Interviewer: The target is an N-acetyltransferase domain-containing protein from Actinomycetota: MDYELVRLTEFDTGLIQELTMMEADAFGDGGLNHWTFPVFIKHGAVYVLKKDGAICGIADIIRDWLDPGLVFIVGFLVRKELRGKRLGSRFLGELLTALKRDGARVVQLTVDDKNSRALELYKKAGFKNIAELSDEYGPGIDRMLLELGLEG

The starting minibinder is: SEMEKEMEELKKILEEMDEFLRRGGKVSKEEARELMKRFKGFEKLFDKVFEKYEGNPEFQKFLHEELYPLLARVFVGMKRIMPSRMKS

In silico complex, binder last:
């Protein structure tokens, strides 16, 4: 089985359309789309996981503009037919390795406390809850700020 | 021109958001709600303007040199009030 993690540095209309469809399948209106992907590719980072040459996962990254060693995972997804098969754990591991090599020192993300699958994934990878954001924008929106140091 | 006015309007919305987010400190629940409202308004305007001018070289230059860098800064500032999206 041949998995490859690739950081995107260039894009064309076909690639953007494919990525947008994957985001929409995972997140609906909340995913990245045709105008946000250029921003992330050029001014943040987008990593894709490929299986036998086909994209099967996407990670959307922004970088703090004052501290470039501080990065945030804004989106993280695996293709629907591959979810729940531990591919997310592999993808996250490969992503963290790539982020360290690309100069990240600290990785952060926020997660809905009701997203137990994501919580277990990040906890197993060593992320720690460093803050809680209690917000009532809609039904049950409480968020945890998770952090992982990449030094060592 | 009409395009220039629309480009300036897009830029102004993001500049106001960026200026607010860069002041630092905690963002209240009411402020976060207002920022999300403004961002949704930006998205609707951007979609309309993008559809009109996406093939225009001057508009493309504006996007890559002015708007996208500013939008990236707004995304960084808003990370604390928007949950990361996860499906694994």
């Amino acid at each position: 089985m041949d998995y490859e993690l690739v950081r995107l540095t260039e894009f064309d209309t076909g690639l953007i359309q494919e990525l947008t469809m994957m985001e929409a399948d995972a997140f609906g209106d909340g995913g990245l789309n045709h105008w946000t992907f250029p921003v992330f590719i050029k001014h943040g980072a987008v990593y894709v996981l490929k299986k036998d040459g086909a994209i099967c996962g996407i990670a959307d990254i922004i970088r703090d503009w004052l501290d470039p060693g501080l990065v945030f995972i804004v989106g993280f997804l695996v293709r629907k037919e591959l979810r729940g098969k531990r591919l997310g754990s592999r993808f996250l591991g490969e992503l963290l390795t790539a982020l360290k090599r690309d100069g990240a020192r600290v990785v952060q993300l926020t997660v809905d406390d009701k997203n137990s699958r994501a919580l277990e994934l990040y906890k197993k990878a060593g992320f720690k809850n460093i803050a809680e954001l209690s917000d009532e924008y809609g039904p049950g929106i409480d968020r945890m700020l998770l952090e992982l140091g990449l030094e060592g | 021109s009409e395009m220039e006015k629309e480009m300036e309007e897009l830029k102004k919305i993001l500049e106001e958001m960026d200026e607010f987010l860069r002041r630092g400190g905690k963002v209240s629940k009411e402020e976060a709600r207002e920022l999300m409202k403004r961002f949704k308004g930006f998205e609707k305007l951007f979609d309309k303007v993008f559809e009109k001018y996406e093939g225009n070289p001057e508009f493309q230059k504006f996007l890559h040199e002015e708007l996208y860098p500013l939008l990236a800064r707004v995304f960084v500032g808003m990370k604390r009030i928007m949950p990361s999206r996860m499906k694994s």

Designer: All structures and binding effects here are computed, and would need experiments to confirm them.

Interviewer: Binder loop residue Pro83 rests against target Arg143. What does p.Pro83Ser do?

Designer: Predicted binding is weaker, so proline stays. The mutant cannot be placed reliably on the target; perhaps proline's rigidity helps shape the loop.

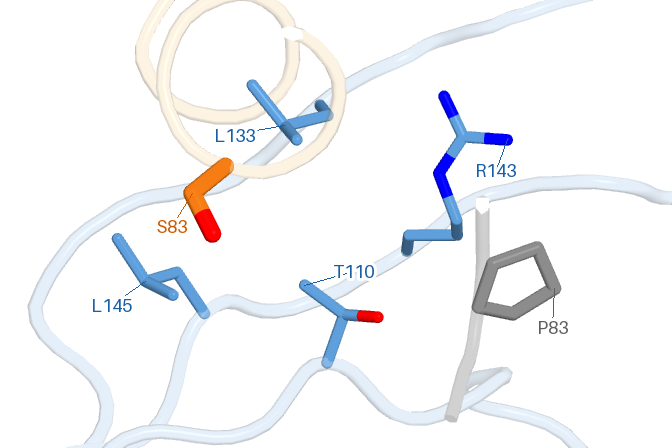
p.Pro83Ser overlaid on the earlier pose, with the old side chain gray, the new orange, and target Thr110, Leu133, Arg143 and Leu145 blue. In every panel, a dashed line is a polar contact in that particular model; the description keeps to bonds found in a majority of the models.

Interviewer: In p.Phe46Met/p.Phe75Leu, the helix 2 phenylalanine touches target Trp35, and the helix 3 one meets target Val39 and Phe40. What happens?

Designer: A large predicted gain makes this the parent sequence. Met46 keeps Trp35, Leu75 keeps Phe40, and binder Tyr68 adds a hydrogen bond to Trp35's backbone. Less bulky hydrophobic residues may let the helices settle better, though neither mutation is isolated.

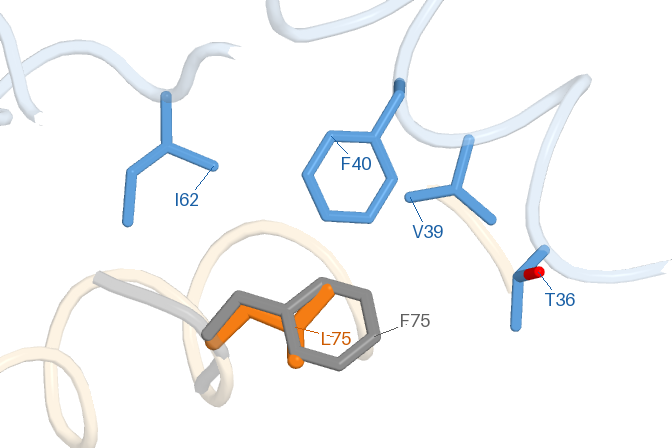
p.Phe75Leu beside target Val39, Phe40 and Ile62.

Interviewer: And p.Leu75Ile/p.Arg85Lys? Leu75 touches target Phe40, while loop residue Arg85 has salt bridges to target Glu23 and Asp60, plus packing and backbone hydrogen bonds.

Designer: The pair is computed to be unfavorable and is dropped. Ile75 keeps Phe40, but Lys85 finds no lasting partner and the binder shifts. Positive charge alone may not replace arginine's reach and hydrogen bonding.

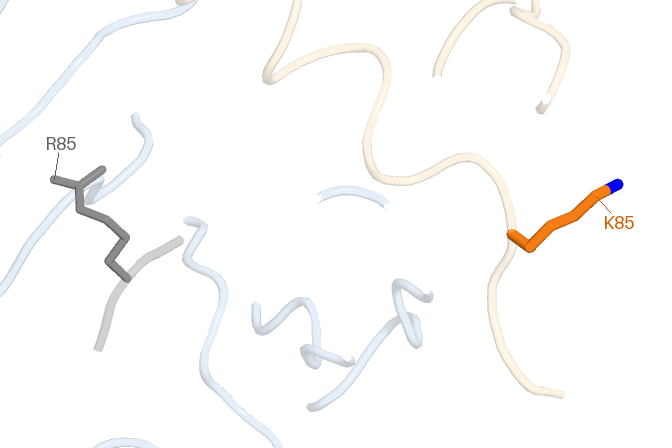
p.Arg85Lys, with the old binder overlaid on the new pose.

Interviewer: What about p.Phe50Tyr/p.His64Asp? Phe50 in helix 2 contacts target Trp35, and His64 in helix 3 grazes target Pro38 and Lys42.

Designer: Predicted binding is stronger, and both mutations are kept. Tyr50 lies against target His34 and Trp35, while binder Asp64 forms a salt bridge with Lys42. Broader aromatic packing, charge pairing or both could be responsible.

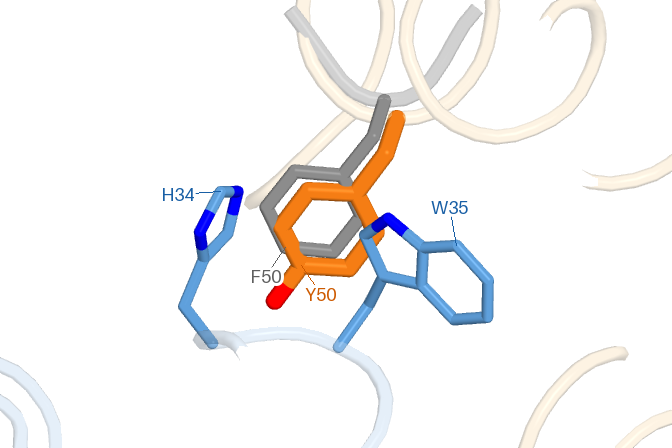
p.Phe50Tyr beside target His34 and Trp35.

Interviewer: In the binder's tail, Arg85 contacts target Phe27, Gly30 and Phe76, and Ser88 contacts target Phe76 and Gly84. How does p.Arg85Ser/p.Ser88Lys fare?

Designer: It brings a large predicted loss and is discarded. The binder moves, Ser85 only brushes target Glu136, and Lys88 holds nothing consistently. Together, the changes probably unseat the tail.

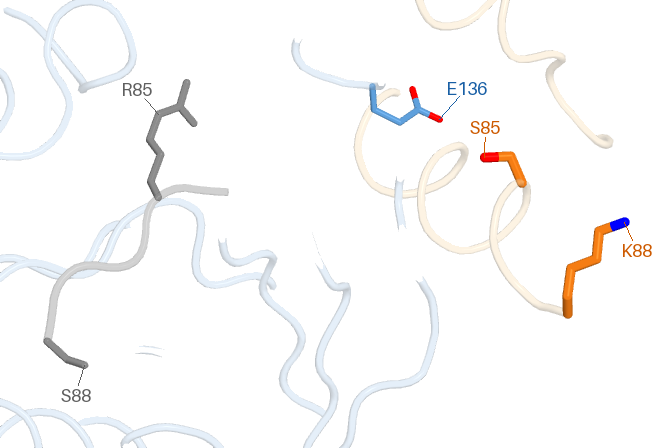
p.Arg85Ser/p.Ser88Lys near target Glu136, with the old binder overlaid on the new pose.

Interviewer: Arg22 in binder helix 1 skims target Trp65. Does p.Arg22Tyr matter?

Designer: Predicted binding is essentially unchanged, so arginine stays. Tyr22 makes no persistent contact, suggesting a peripheral position.

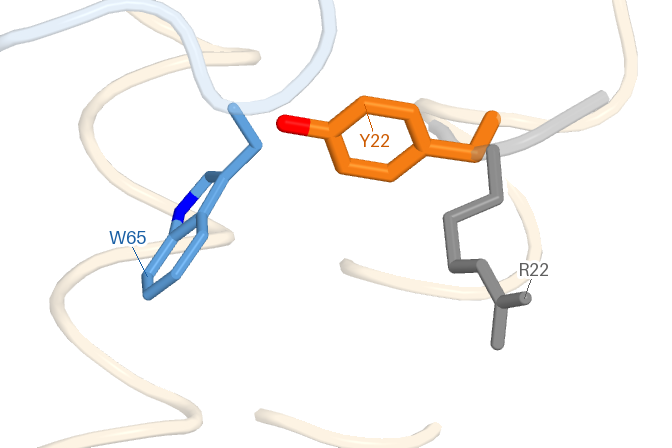
p.Arg22Tyr near target Trp65.

Interviewer: Take p.Met36Glu/p.Leu75Asn. Met36 in helix 2 just reaches target Tyr137, and Leu75 sits against target Phe40.

Designer: Predicted binding weakens, and the parent sequence stands. Glu36 has no stable partner, and Asn75 only grazes target Val39, Phe40 and Ile62. A polar amide probably suits that greasy patch poorly, although Glu36 may contribute.

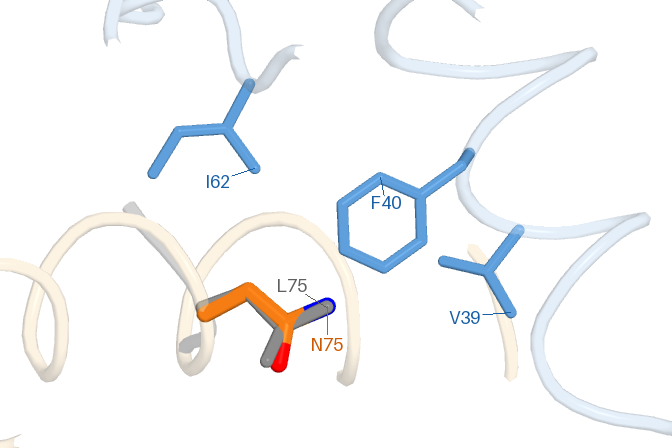
p.Leu75Asn beside target Val39, Phe40 and Ile62.

Interviewer: Binder Leu71, in helix 3, touches target Val39. What comes of p.Leu71Lys?

Designer: It is computed to be neutral and is not adopted. Lys71 contacts target Trp35 and Val39, so its hydrocarbon stem may stand in for leucine.

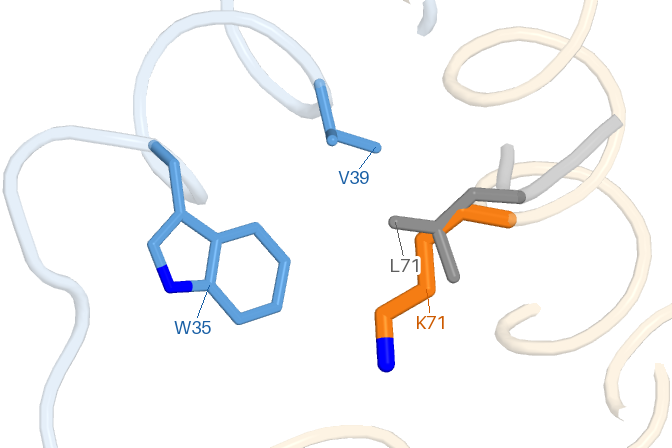
p.Leu71Lys beside target Trp35 and Val39.

Interviewer: On the same helix, Tyr68 hydrogen-bonds to target Trp35 and covers Pro38 and Val39, while Val76 meets target Ile62, Asp64 and Trp65. What about p.Tyr68Leu/p.Val76His?

Designer: Predicted binding is far weaker, so neither is kept. Leu68 retains only Val39. His76 hydrogen-bonds to target Asp64 but gives up Ile62 and Trp65. That new bond apparently cannot repay the lost packing and tyrosine hydroxyl.

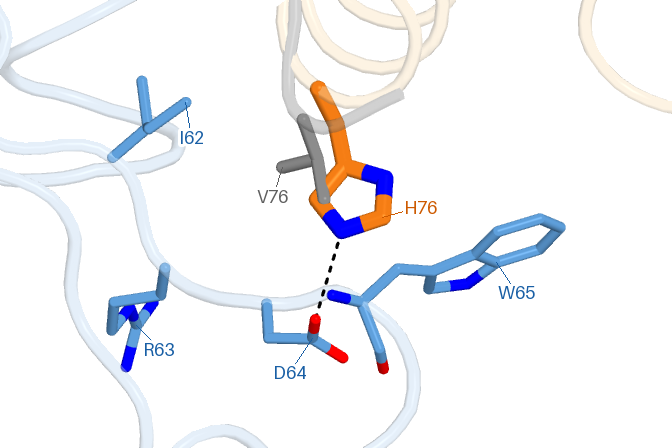
p.Val76His beside target Ile62, Arg63, Asp64 and Trp65.

Interviewer: And p.Arg22Leu/p.Tyr50Asn? Arg22 lightly touches target Trp65, and Tyr50 lies against target His34 and Trp35.

Designer: This is a predicted loss, leaving the parent sequence in place. Leu22 makes no lasting contact, and Asn50 trades ring packing for a hydrogen bond to His34. Since position 22 tolerates tyrosine, the missing ring at 50 is the likelier cause.

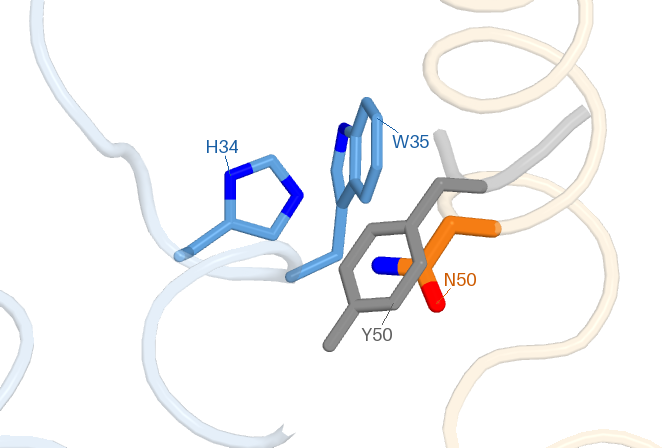
p.Tyr50Asn beside target His34 and Trp35.

Interviewer: Binder Phe42 in helix 2 contacts target Trp35, and Pro83 now brushes target Tyr137. What does p.Phe42Ala/p.Pro83Asp give?

Designer: It is computed to be strongly unfavorable and is dropped. With no trustworthy pose, contacts cannot explain it. Replacing Pro83 with serine also leaves the pose uncertain, but losing the Phe42 ring may matter too.

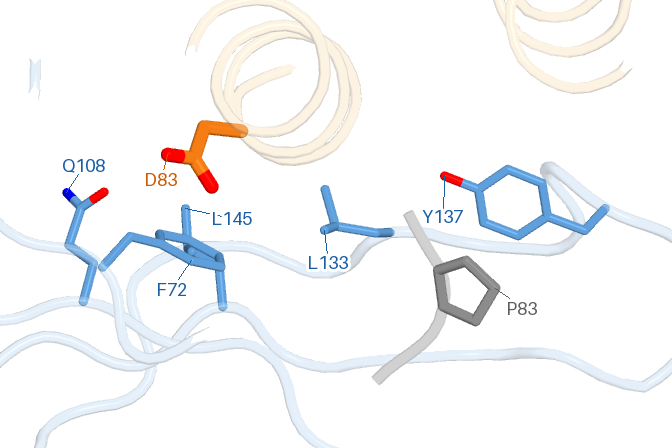
p.Pro83Asp overlaid on the earlier pose, near target Phe72, Leu133 and Tyr137.

Interviewer: Consider p.Phe42Tyr/p.Lys87Trp. Phe42 meets target Trp35, while tail residue Lys87 contacts target Ala26, Phe27 and the like-charged Arg83, pairing its backbone with target Phe76 and Val78.

Designer: The predicted loss is large, so the parent sequence stays. Tyr42 keeps Trp35, and Trp87 keeps lysine's partners and adds target Leu77. Binder Ser88 loses its backbone bond to target Gly84, but the contacts hardly explain so large a drop.

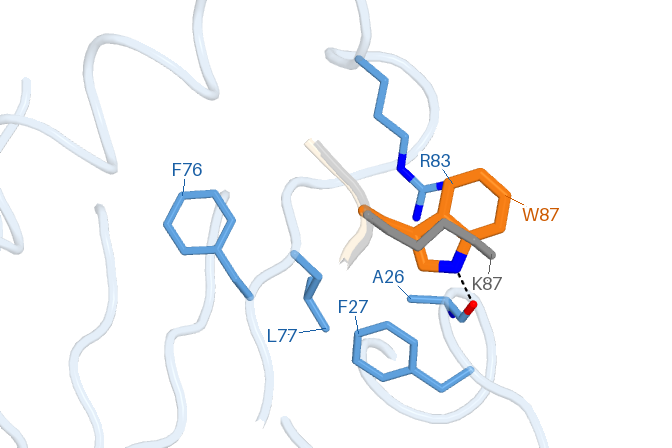
p.Lys87Trp among target Ala26, Phe27, Leu77 and Arg83.

Interviewer: Arg80 in binder helix 3 touches target Leu133 and Leu145, and its backbone bonds to target Arg143. How about p.Arg80Tyr?

Designer: Predicted binding is stronger, and this becomes the parent sequence. Tyr80 keeps the backbone bond, nestles against target Phe72, Gln108 and Leu145, and hydrogen-bonds to Gln108. A ring with a polar tip seems to suit this mixed surface.

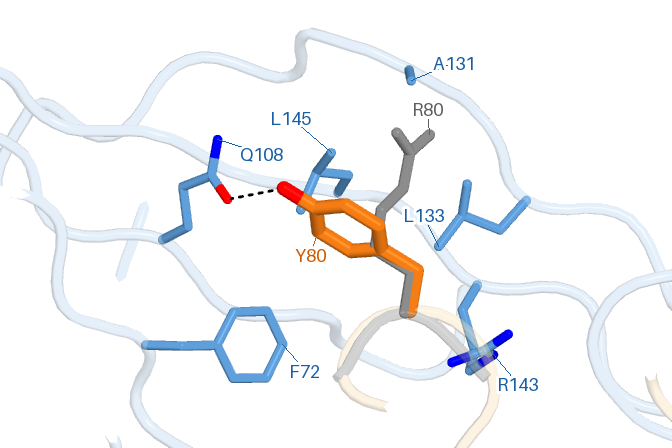
p.Arg80Tyr among target Phe72, Gln108, Leu133 and Leu145.

Interviewer: In binder helix 2, Asp47 hydrogen-bonds to target Trp35, and Tyr50 contacts target His34 and Trp35. What follows from p.Asp47Glu/p.Tyr50Trp?

Designer: Predicted binding stays about level, and neither is adopted. Glu47 hydrogen-bonds to both target residues, and Trp50 preserves the packing. The added bond may be offset by the cost of ordering a longer side chain.

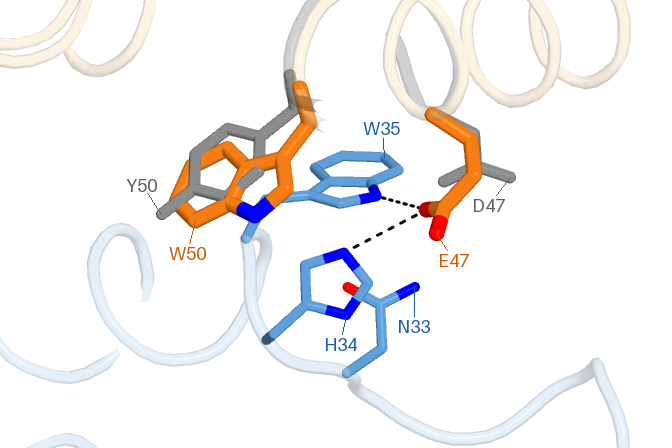
p.Asp47Glu/p.Tyr50Trp beside target Asn33, His34 and Trp35.

Interviewer: And p.Tyr50Trp alone, replacing the ring against target His34 and Trp35?

Designer: That is also computed to be neutral, so tyrosine stays. Trp50 keeps only Trp35. Either ring seems adequate, which suggests Glu47 adds little to the previous mutant.

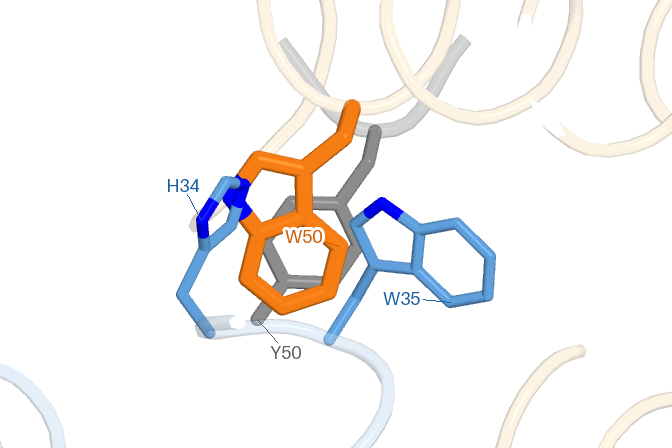
p.Tyr50Trp beside target His34 and Trp35.

Interviewer: Binder Tyr80 engages target Phe72, Gln108, Arg143 and Leu145. What does p.Tyr80Lys do?

Designer: Predicted binding is weaker, so tyrosine remains. Lys80 touches only target Leu133. Like arginine, it probably cannot reproduce the ring's fit and the bond to Gln108.

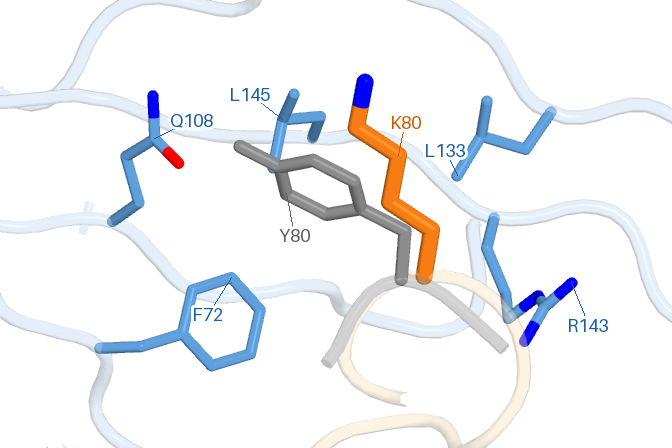
p.Tyr80Lys among target Phe72, Gln108, Leu133 and Leu145.

Interviewer: What about p.Ser28Asn/p.Lys79Arg? Loop residue Ser28 has no regular partner, while Lys79 in helix 3 touches target Phe72 and forms a salt bridge with target Asp64.

Designer: There is no clear predicted change, and neither is kept. Asn28 stays unengaged, and Arg79 retains Phe72 without the salt bridge, hinting that this bridge contributes little.

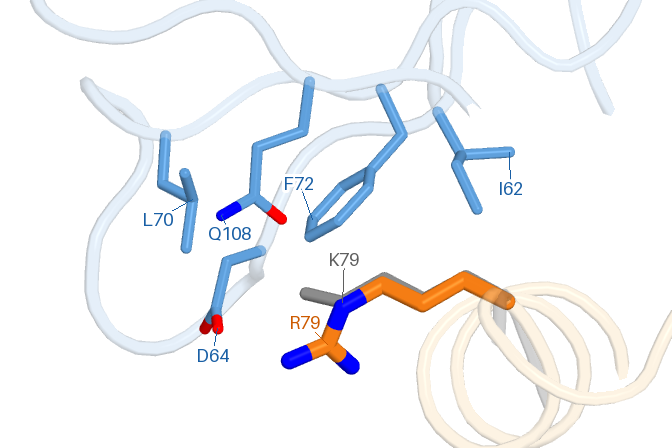
p.Lys79Arg near target Ile62, Asp64 and Phe72.

Interviewer: Which design comes out best overall?

Designer: The one carrying p.Phe46Met/p.Phe50Tyr/p.His64Asp/p.Phe75Leu/p.Arg80Tyr. Its predicted binding is far stronger than the starting design's, and its interface is modelled with confidence.

Its sequence is: SEMEKEMEELKKILEEMDEFLRRGGKVSKEEARELMKRFKGFEKLMDKVYEKYEGNPEFQKFLDEELYPLLARVLVGMKYIMPSRMKS

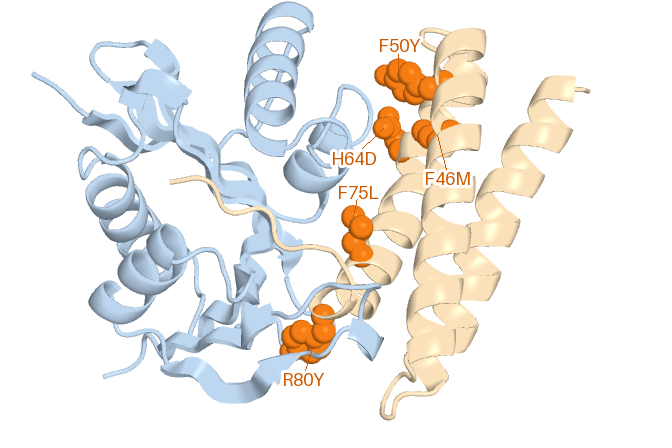
The final complex, with the target pale blue, the binder pale orange and the changed side chains as orange spheres.

Interviewer: So what does this target want from a binder?

Designer: The predictions favor surrounding target Trp35 with binder Phe42, Met46, an aromatic residue at 50, and hydrogen bonds from Tyr68 and an acid at 47. An acid at binder 64 complements target Lys42. Modest hydrophobic side chains, Leu75 and Val76, suit the patch around target Phe40 and Ile62, and tyrosine at 80 fits target Phe72, Gln108 and Leu145. Only that tyrosine's predicted gain is isolated; the other kept mutations come in pairs.

They also favor preserving the binder's tail, including Pro83, Arg85, Lys87 and Ser88, and its backbone pairing with the target. They argue against lysine at 80 and, on the evidence of paired mutations, against trading packing for polar side chains such as Asn50, Asn75 or His76.